Q: The target is a bacterial CGGC domain-containing protein: MKIAILVNESTMDRCTGKGCFNAFYQQIDAFKSYSPEVELLGFTHVGGDLEHKIEKMINNGVDVVHLSSCLRAKYPEYQHLAHRLAEHFKVVGYTHGSEKGKSRDSISLDKKQRKVI

The starting antibody Fv, numbered sequentially along each chain, is: VH: DVQLQESGPSLVKPSQTLSLTCSVTGDSFGLHFISWIRKFPGNRLEYMGYVMMDMFTDYNPSLKSRISITRDTSKNQYYLDLNSVTTEDTATYYCANLLNGYWGQGTLVTVSA VL: DIVLTQSPATLSVTPGNSVSLSCRASQSISNHLHWYQQKSHESPRLLIKFASYSMSGIPSRFSGSGSGTDFTLSINSVETEDFGMYFCQQNFQLLLTFGGGTKLEIK

Folding the sequences together gives this model.
């Protein structure tokens, strides 16, 4: 199983991904059900050239994309981002803490089945 | 596949700064997690710290006053700087991705007058 | 800091015999204990993750057990290629620590 984690692009709210990293490394919270052989192939923020990052995740064989708990809490386009990623990946909409967030529950999307043109 | 390789001087004088480079290949994201670990004579391993996304570091408290771990995203390289070295800093230095269990081959650094 | 104490420091064994290596943590670390092998002039190799999960490509003669404070790496029918250093490592706390190692050598 090969995964990537996307975090909030942050210089102001200090959402730097430490909680996401710890949750993955200790295989807790959103990561507790993975095999110990799970590989983290990417850890990056959603800013910049997101489409290029998606292309790299596809080419590296990423199976699941986790959206950080900070994205769930603070990112206005959280649901649109998850649906865009679901075109290529399974999407798990949190990392650390509870599947039920304070402001909204985490999104969970299977990879969409469609013909690639 | 990710490959890691350490490089830098094999001999450093006391009171100088030890500077090592970890070169990472096979990481197409250019965003990676790198730790530094050293092995002393007598085979004791010490975790030194890590850097992730050049934004996030955590250091061994015993080294915190004199260590810096940084990243150059344009070169896909990671750096260890250890200031004010003594002969007790003589060790084999490894860079590693501990998430996936990948280690470099290690580089022996001797601190000697 | 979490101290990991490995014993014995050196273990002499005739190939074909089985051995157990001990790692004891200074506090409970649940199953957050990992085992590495390091042969001479090589980098460490991850054998066992989370106390008992054998990594892909690791010979089935290696197994791990334990939880809390007491952990064991077992090698059934030691082969000549198994000689070297064995380290335990914890990731229960972010200051990662290693055990002092056990040298496995030919008797």
């Amino acid at each position: 199983m090969k995964i990537a984690i996307l975090v909030n692009e942050s210089t102001m709210d200090r959402c730097t991904g430490k909680g996401c990293f710890n949750a993955f490394y200790q295989q807790i919270d959103a990561f507790k059900s993975y095999s110990p052989e799970v590989e983290l192939l990417g850890f990056t923020h959603v800013g910049g050239d997101l489409e290029h990052k998606i292309e790299k995740m596809i080419n590296n064989g990423v199976d699941v994309v986790h959206l950080s708990s900070c994205l769930r809490a603070k990112y206005p386009e959280y649901q649109h981002l998850a649906h865009r990623l679901a075109e290529h990946f399974k999407v798990v909409g949190y990392t650390h803490g509870s599947e039920k967030g304070k402001s909204r529950d985490s999104i969970s999307l299977d990879k969409k089945q469609r013909k690639v043109i | 596949d990710v490959q890691l390789q350490e490089s830098g001087p094999s001999l450093v004088k006391p009171s100088q700064t030890l500077s090592l480079t970890c070169s990472v290949t096979g990481d197409s994201f250019g965003l990676h997690f790198i730790s530094w670990i050293r092995k002393f004579p007598g085979n004791r391993l010490e975790y030194m710290g890590y850097v992730m996304m050049d934004m996030f570091t955590d250091y061994n408290p015993s080294l915190k006053s004199r260590i810096s771990i940084t990243r150059d995203t344009s070169k896909n390289q990671y750096y260890l700087d250890l200031n004010s070295v003594t002969t007790e800093d003589t060790a084999t230095y490894y860079c590693a991705n501990l998430l996936n269990g990948y280690w470099g081959q290690g580089t022996l650094v001797t601190v000697s007058a | 800091d979490i101290v990991l104490t490995q014993s014995p420091a050196t273990l002499s064994v005739t190939p074909g015999n089985s051995v157990s290596l001990s790692c004891r943590a200074s506090q409970s670390i649940s199953n957050h204990l990992h085992w590495y092998q390091q042969k001479s002039h090589e980098s460490p190799r991850l054998l066992i993750k989370f106390a008992s999960y054998s990594m892909s490509g690791i010979p089935s003669r290696f197994s791990g057990s334990g939880s809390g404070t007491d952990f064991t790496l077992s090698i059934n029918s030691v082969e000549t290629e198994d000689f070297g250093m064995y380290f335990c490592q914890q990731n229960f706390q972010l200051l990662l620590t290693f055990g002092g190692g056990t040298k496995l050598e030919i008797k």

A: Every structure and outcome here comes from computational prediction, with nothing measured in an assay.

Q: The first trial is light Y53G/L94W. Tyr53 in CDR-L2 hydrogen-bonds to target Ser35 and packs on Pro36 and Glu37, while Leu94 in CDR-L3 rests against target Asn22. What happens?

A: The pair underperforms the starting design in silico. Gly53 only grazes Pro36, Trp94 finds no stable contact, and light Met55 and Ser56 lose interactions with Glu37. Removing the ring probably loosens the hold on this target loop, though either replacement could be responsible.

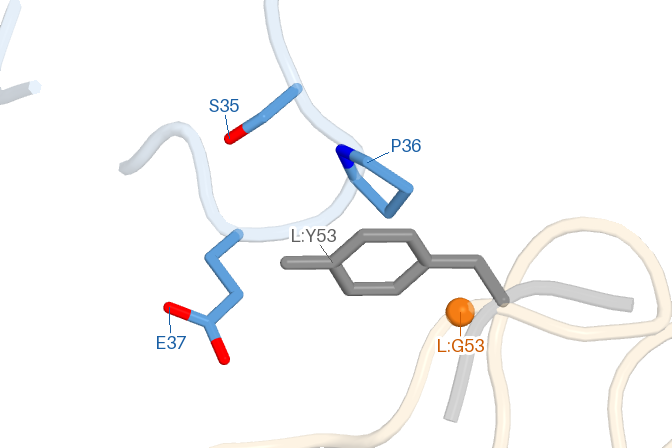
Light Y53G beside target Ser35, Pro36 and Glu37, with the old side chain gray, the new one orange and target residues blue. Here and below, any dashes link polar atoms that lie close in one sampled model; only those that persist from model to model count as bonds in the text.

Q: What about light F50G/Q89V? Phe50 in CDR-L2 lies against target Gln26, Gln27 and Pro36, and Gln89 in CDR-L3 just brushes target Tyr25.

A: It ranks far lower, and the complex cannot be modelled with confidence. Glycine offers nothing in place of a broad aromatic face, a plausible cause, but the two effects cannot be separated.

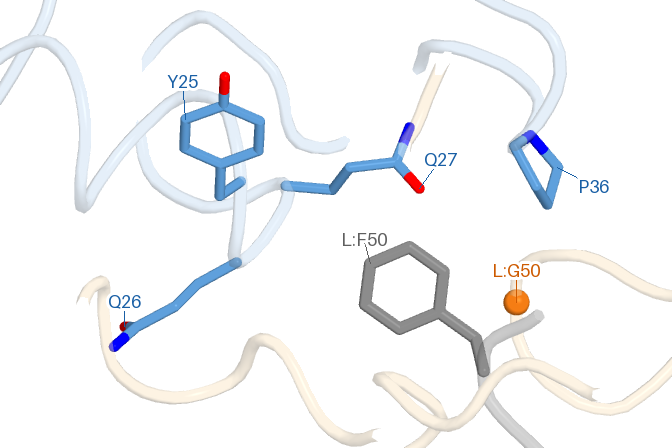
Light F50G with target Tyr25, Gln26, Gln27 and Pro36.

Q: And light F50W alone, putting a larger ring at that same Gln26, Gln27 and Pro36 patch?

A: This is predicted to diminish binding. Trp50 keeps those contacts, reaches target Tyr25 and hydrogen-bonds to Gln27. However, light Asn91 loses its backbone hydrogen bond to Gln26, and heavy Phe56 leaves target Lys18. The extra bulk may shift the fit elsewhere.

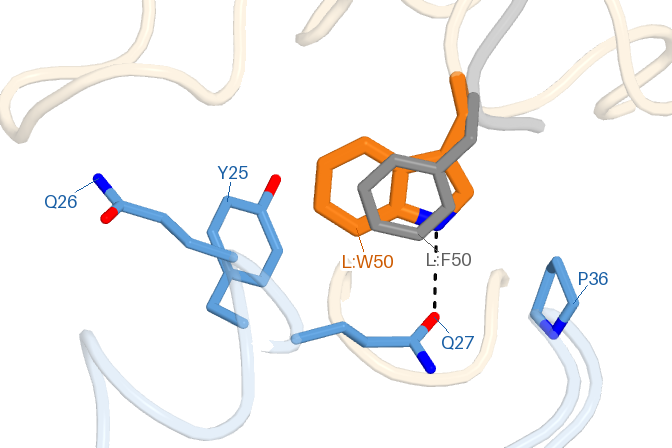
Light F50W with target Tyr25, Gln26, Gln27 and Pro36.

Q: Heavy Asn100 in CDR-H3 hydrogen-bonds to the backbone of target Leu40. How does N100L fare?

A: It ranks lower. Leu100 makes only glancing contact with Leu40, and a new salt bridge from heavy Asp58 to target Lys18 does not compensate. Leucine resembles asparagine in size but has no amide, so the missing hydrogen bond is the likely cost.

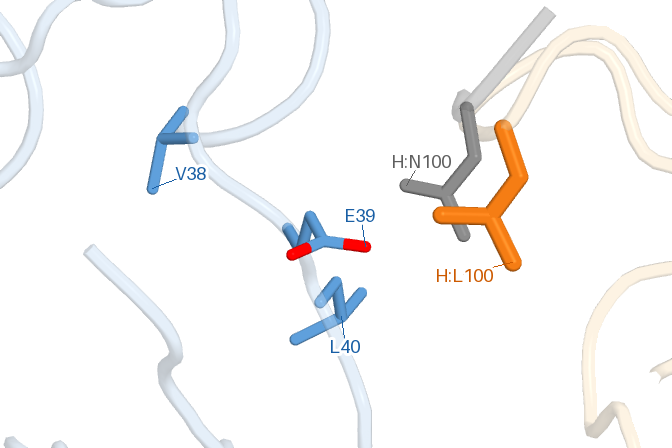
Heavy N100L near target Val38, Glu39 and Leu40.

Q: Light Y53Q changes only the tyrosine that touches target Ser35, Pro36 and Glu37. What is the result?

A: The replacement is predicted to be severely damaging, and no reliable binding arrangement emerges. Glutamine can still form hydrogen bonds, which suggests that the flat ring matters. Aromatic rings often pack well against proline.

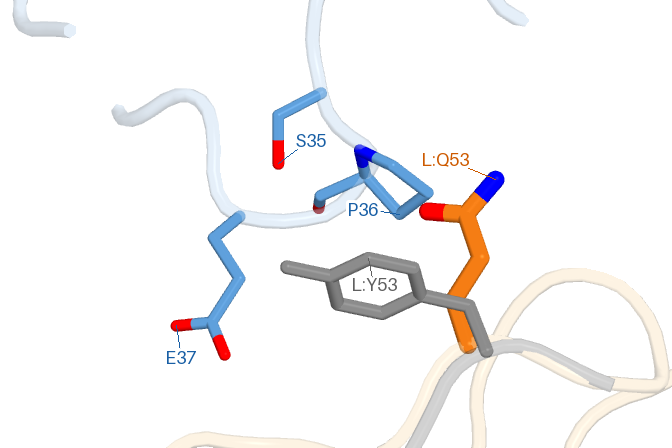
Light Y53Q, laid onto the earlier design's pose, with target Ser35, Pro36 and Glu37.

Q: Light Gln89 makes only marginal contact with target Tyr25. What does Q89M do?

A: It underperforms in silico. Met89 has no consistent target contact, and target Lys18 now meets light Leu94 instead of heavy Phe56. These shifts do not clearly explain the decline. Gln89 may help support the neighbouring loops.

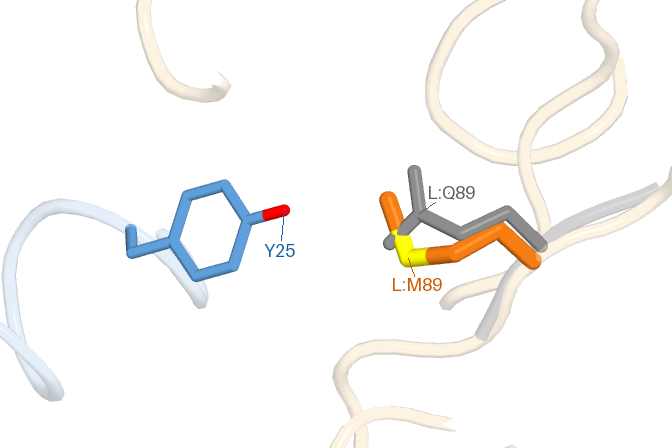
Light Q89M beside target Tyr25.

Q: How about heavy L31M in CDR-H1, where the leucine skims target Phe43 and Thr44?

A: The ranking is essentially unchanged, so the starting sequence remains the working design. Met31 makes no lasting contact, while heavy Asp58 gains a salt bridge to target Lys18. The leucine's faint contact seems to contribute little.

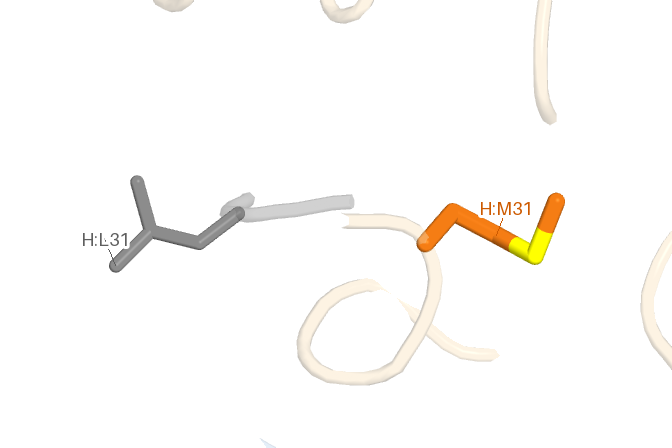
Heavy L31M, with the old binder laid onto the new pose and no target residue close enough to draw.

Q: Next is heavy H32F/M52L. His32 in CDR-H1 has no stable target contact, and Met52 in CDR-H2 packs on target Phe21 and Phe43. How does it compare?

A: It outperforms the working design in silico and takes its place. Phe32 settles against target Phe21, Leu40, Gly42 and Phe43, while Leu52 keeps both of methionine's partners. A nonpolar ring plausibly suits this hydrophobic patch better than polar histidine, though neither replacement is tested alone.

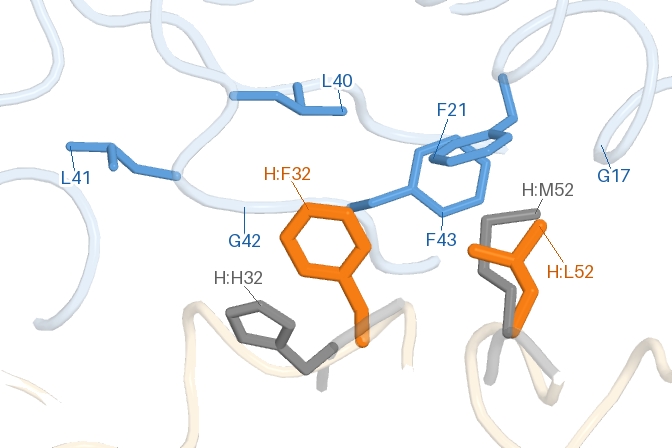
Heavy H32F/M52L among target Gly17, Phe21, Leu40, Leu41, Gly42 and Phe43.

Q: With those two carried forward, what comes of light M55N? This CDR-L2 methionine packs on target Glu37.

A: It is predicted to be tolerated, with no clear gain, and is not kept. Asn55 loses the contact, and others rearrange. For example, light Lys49 gives up its hydrogen bond to the target Pro36 backbone, while light His32 gains one to the target Tyr25 backbone. The gains and losses may cancel.

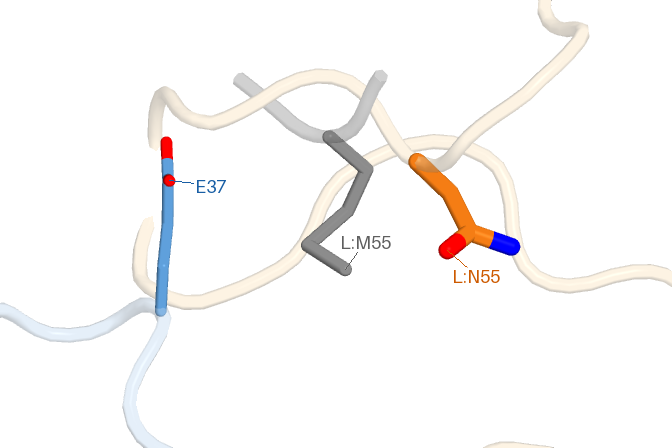
Light M55N beside target Glu37.

Q: Light Phe92 in CDR-L3 hydrogen-bonds to target Gln26 through its own backbone. What follows from F92A?

A: This is predicted to boost binding, and it joins the working design. Ala92 makes the same hydrogen bond, which needs no ring. The contacts do not explain the gain, though shedding unused bulk might let the loop sit more comfortably.

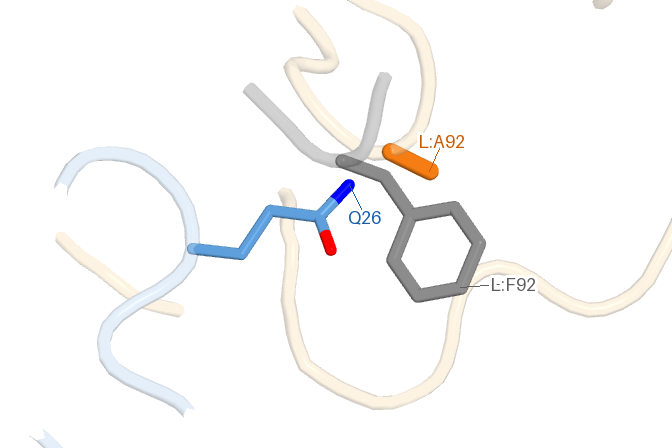
Light F92A beside target Gln26.

Q: Heavy Asp54 in CDR-H2 has no regular partner on the target. What is the effect of D54E?

A: The variant ranks level with the working design and is left aside. Glu54 finds no partner either, so extending the same charge by one carbon appears immaterial.

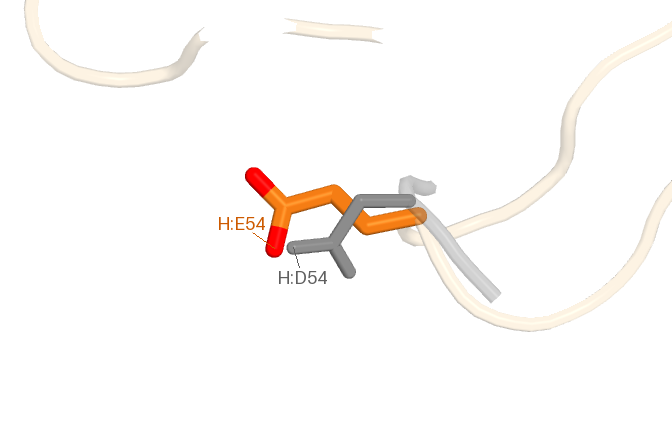
Heavy D54E, with no target residue near enough to show.

Q: Heavy L31M returns on the current working design, where Leu31 lacks any stable target contact. What happens in this setting?

A: Again it is neutral in silico and is not adopted. Met31 also stays uninvolved, consistent with a position at the edge of the interface.

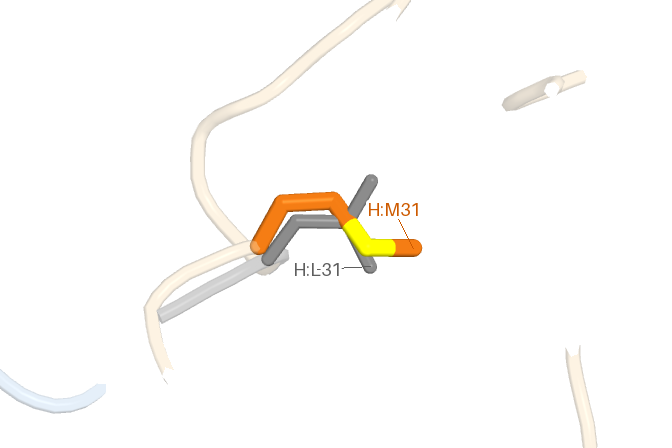
Heavy L31M, with no target residue within drawing range.

Q: Consider heavy L98F with light Y53T. Leu98 in CDR-H3 grazes target Tyr25, and Tyr53 now packs on target Pro36 and Glu37 and hydrogen-bonds to the latter.

A: The combination ranks lower and is dropped. Phe98 does pack on Tyr25, and heavy Tyr50 and Met53 gain contacts, but heavy Phe32 loses target Phe21. Thr53 retains only Pro36, and light Met55 and Ser56 lose interactions with Glu37. The resemblance to the Y53G trial points toward the missing tyrosine, although Phe98 could also be crowding its neighbours.

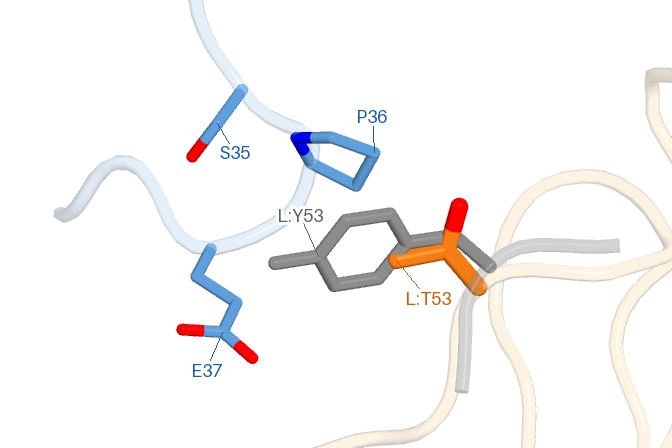
Light Y53T with target Ser35, Pro36 and Glu37.

Q: What about light Y53P/L94S? Tyr53 has those same partners, and in the working design Leu94 lies against target Lys18, Phe21 and Tyr25.

A: The pair is predicted to be highly damaging and is not retained. Pro53 touches only Pro36, and Ser94 loses steady contact. Heavy Asp27 also loses its salt bridge to target Lys56, heavy Phe32 leaves Phe21, and light Lys49 stops packing on Pro36. Both replacements remove packing surface, and proline may distort CDR-L2, so either could contribute.

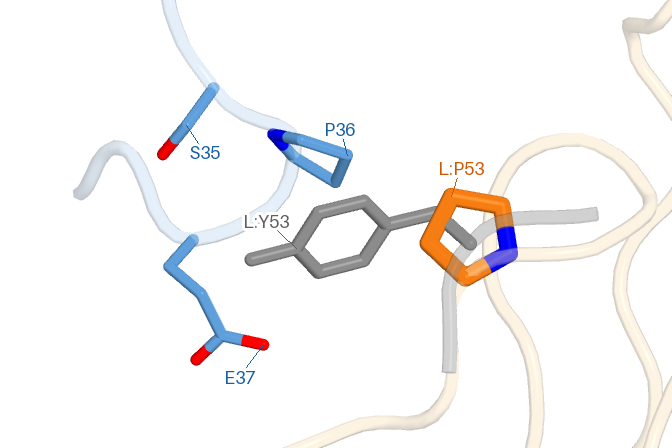
Light Y53P with target Ser35, Pro36 and Glu37.

Q: And heavy D54E with light H32R? Asp54 still has no steady partner, while His32 in CDR-L1 packs on target Gln26.

A: The ranking hardly moves, and the working design stands. Glu54 remains unengaged. Arg32 keeps the packing and adds a hydrogen bond to the Gln26 backbone, a gain perhaps offset by the cost of immobilizing a long, flexible side chain.

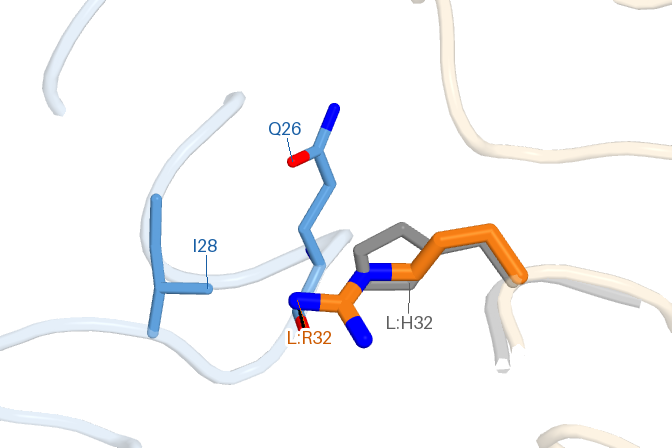
Light H32R near target Gln26 and Ile28.

Q: Which design is best overall?

A: The one combining heavy H32F/M52L with light F92A. It ranks far higher than the start, and its interface is predicted with moderate confidence. Its sequence is: VH: DVQLQESGPSLVKPSQTLSLTCSVTGDSFGLFFISWIRKFPGNRLEYMGYVLMDMFTDYNPSLKSRISITRDTSKNQYYLDLNSVTTEDTATYYCANLLNGYWGQGTLVTVSA VL: DIVLTQSPATLSVTPGNSVSLSCRASQSISNHLHWYQQKSHESPRLLIKFASYSMSGIPSRFSGSGSGTDFTLSINSVETEDFGMYFCQQNAQLLLTFGGGTKLEIK

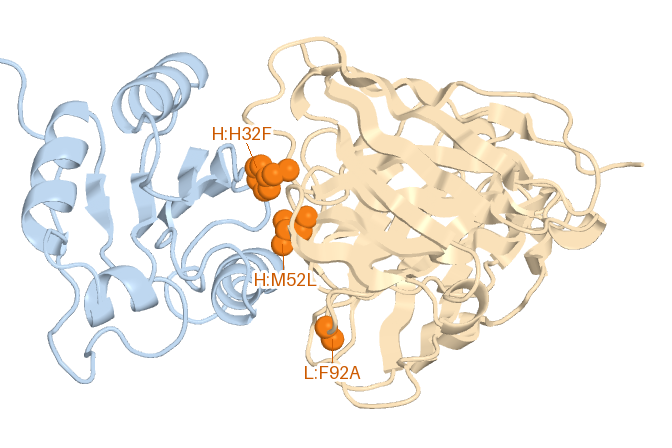
The whole final complex, with the target pale blue, the binder pale orange and the side chains that differ from the start as orange spheres.

Q: What does this target want from a binder?

A: The predictions favor nonpolar side chains over target Phe21, Tyr25 and the stretch from Leu40 to Phe43. Heavy Phe29, Phe32, Phe33, Leu52 and Leu99 supply them, along with light Leu94 and Leu96, while heavy Phe56 covers the region around target Met12 and Lys18. Most of these roles rest on modelled contacts alone.

At target Gln26, Gln27, Pro36 and Glu37, they favor two particular aromatic residues, light Phe50 and Tyr53. Every variant that changes either ranks lower, including the single replacements F50W and Y53Q. Modelled hydrogen bonds from light Lys49, Ser56 and Asn91 surround these rings, and a small alanine is preferred to phenylalanine at light 92. Heavy 31 and 54 and light 32 and 55 tolerate the replacements tried.

The predictions argue against removing those two rings, enlarging light 50, or trading the amides of light Gln89 and heavy Asn100 for the nonpolar side chains tried, although Asn100's hydrogen bond is not evident in the final model. As F50W suggests, extra contacts at one position help only if the rest of the interface keeps its fit.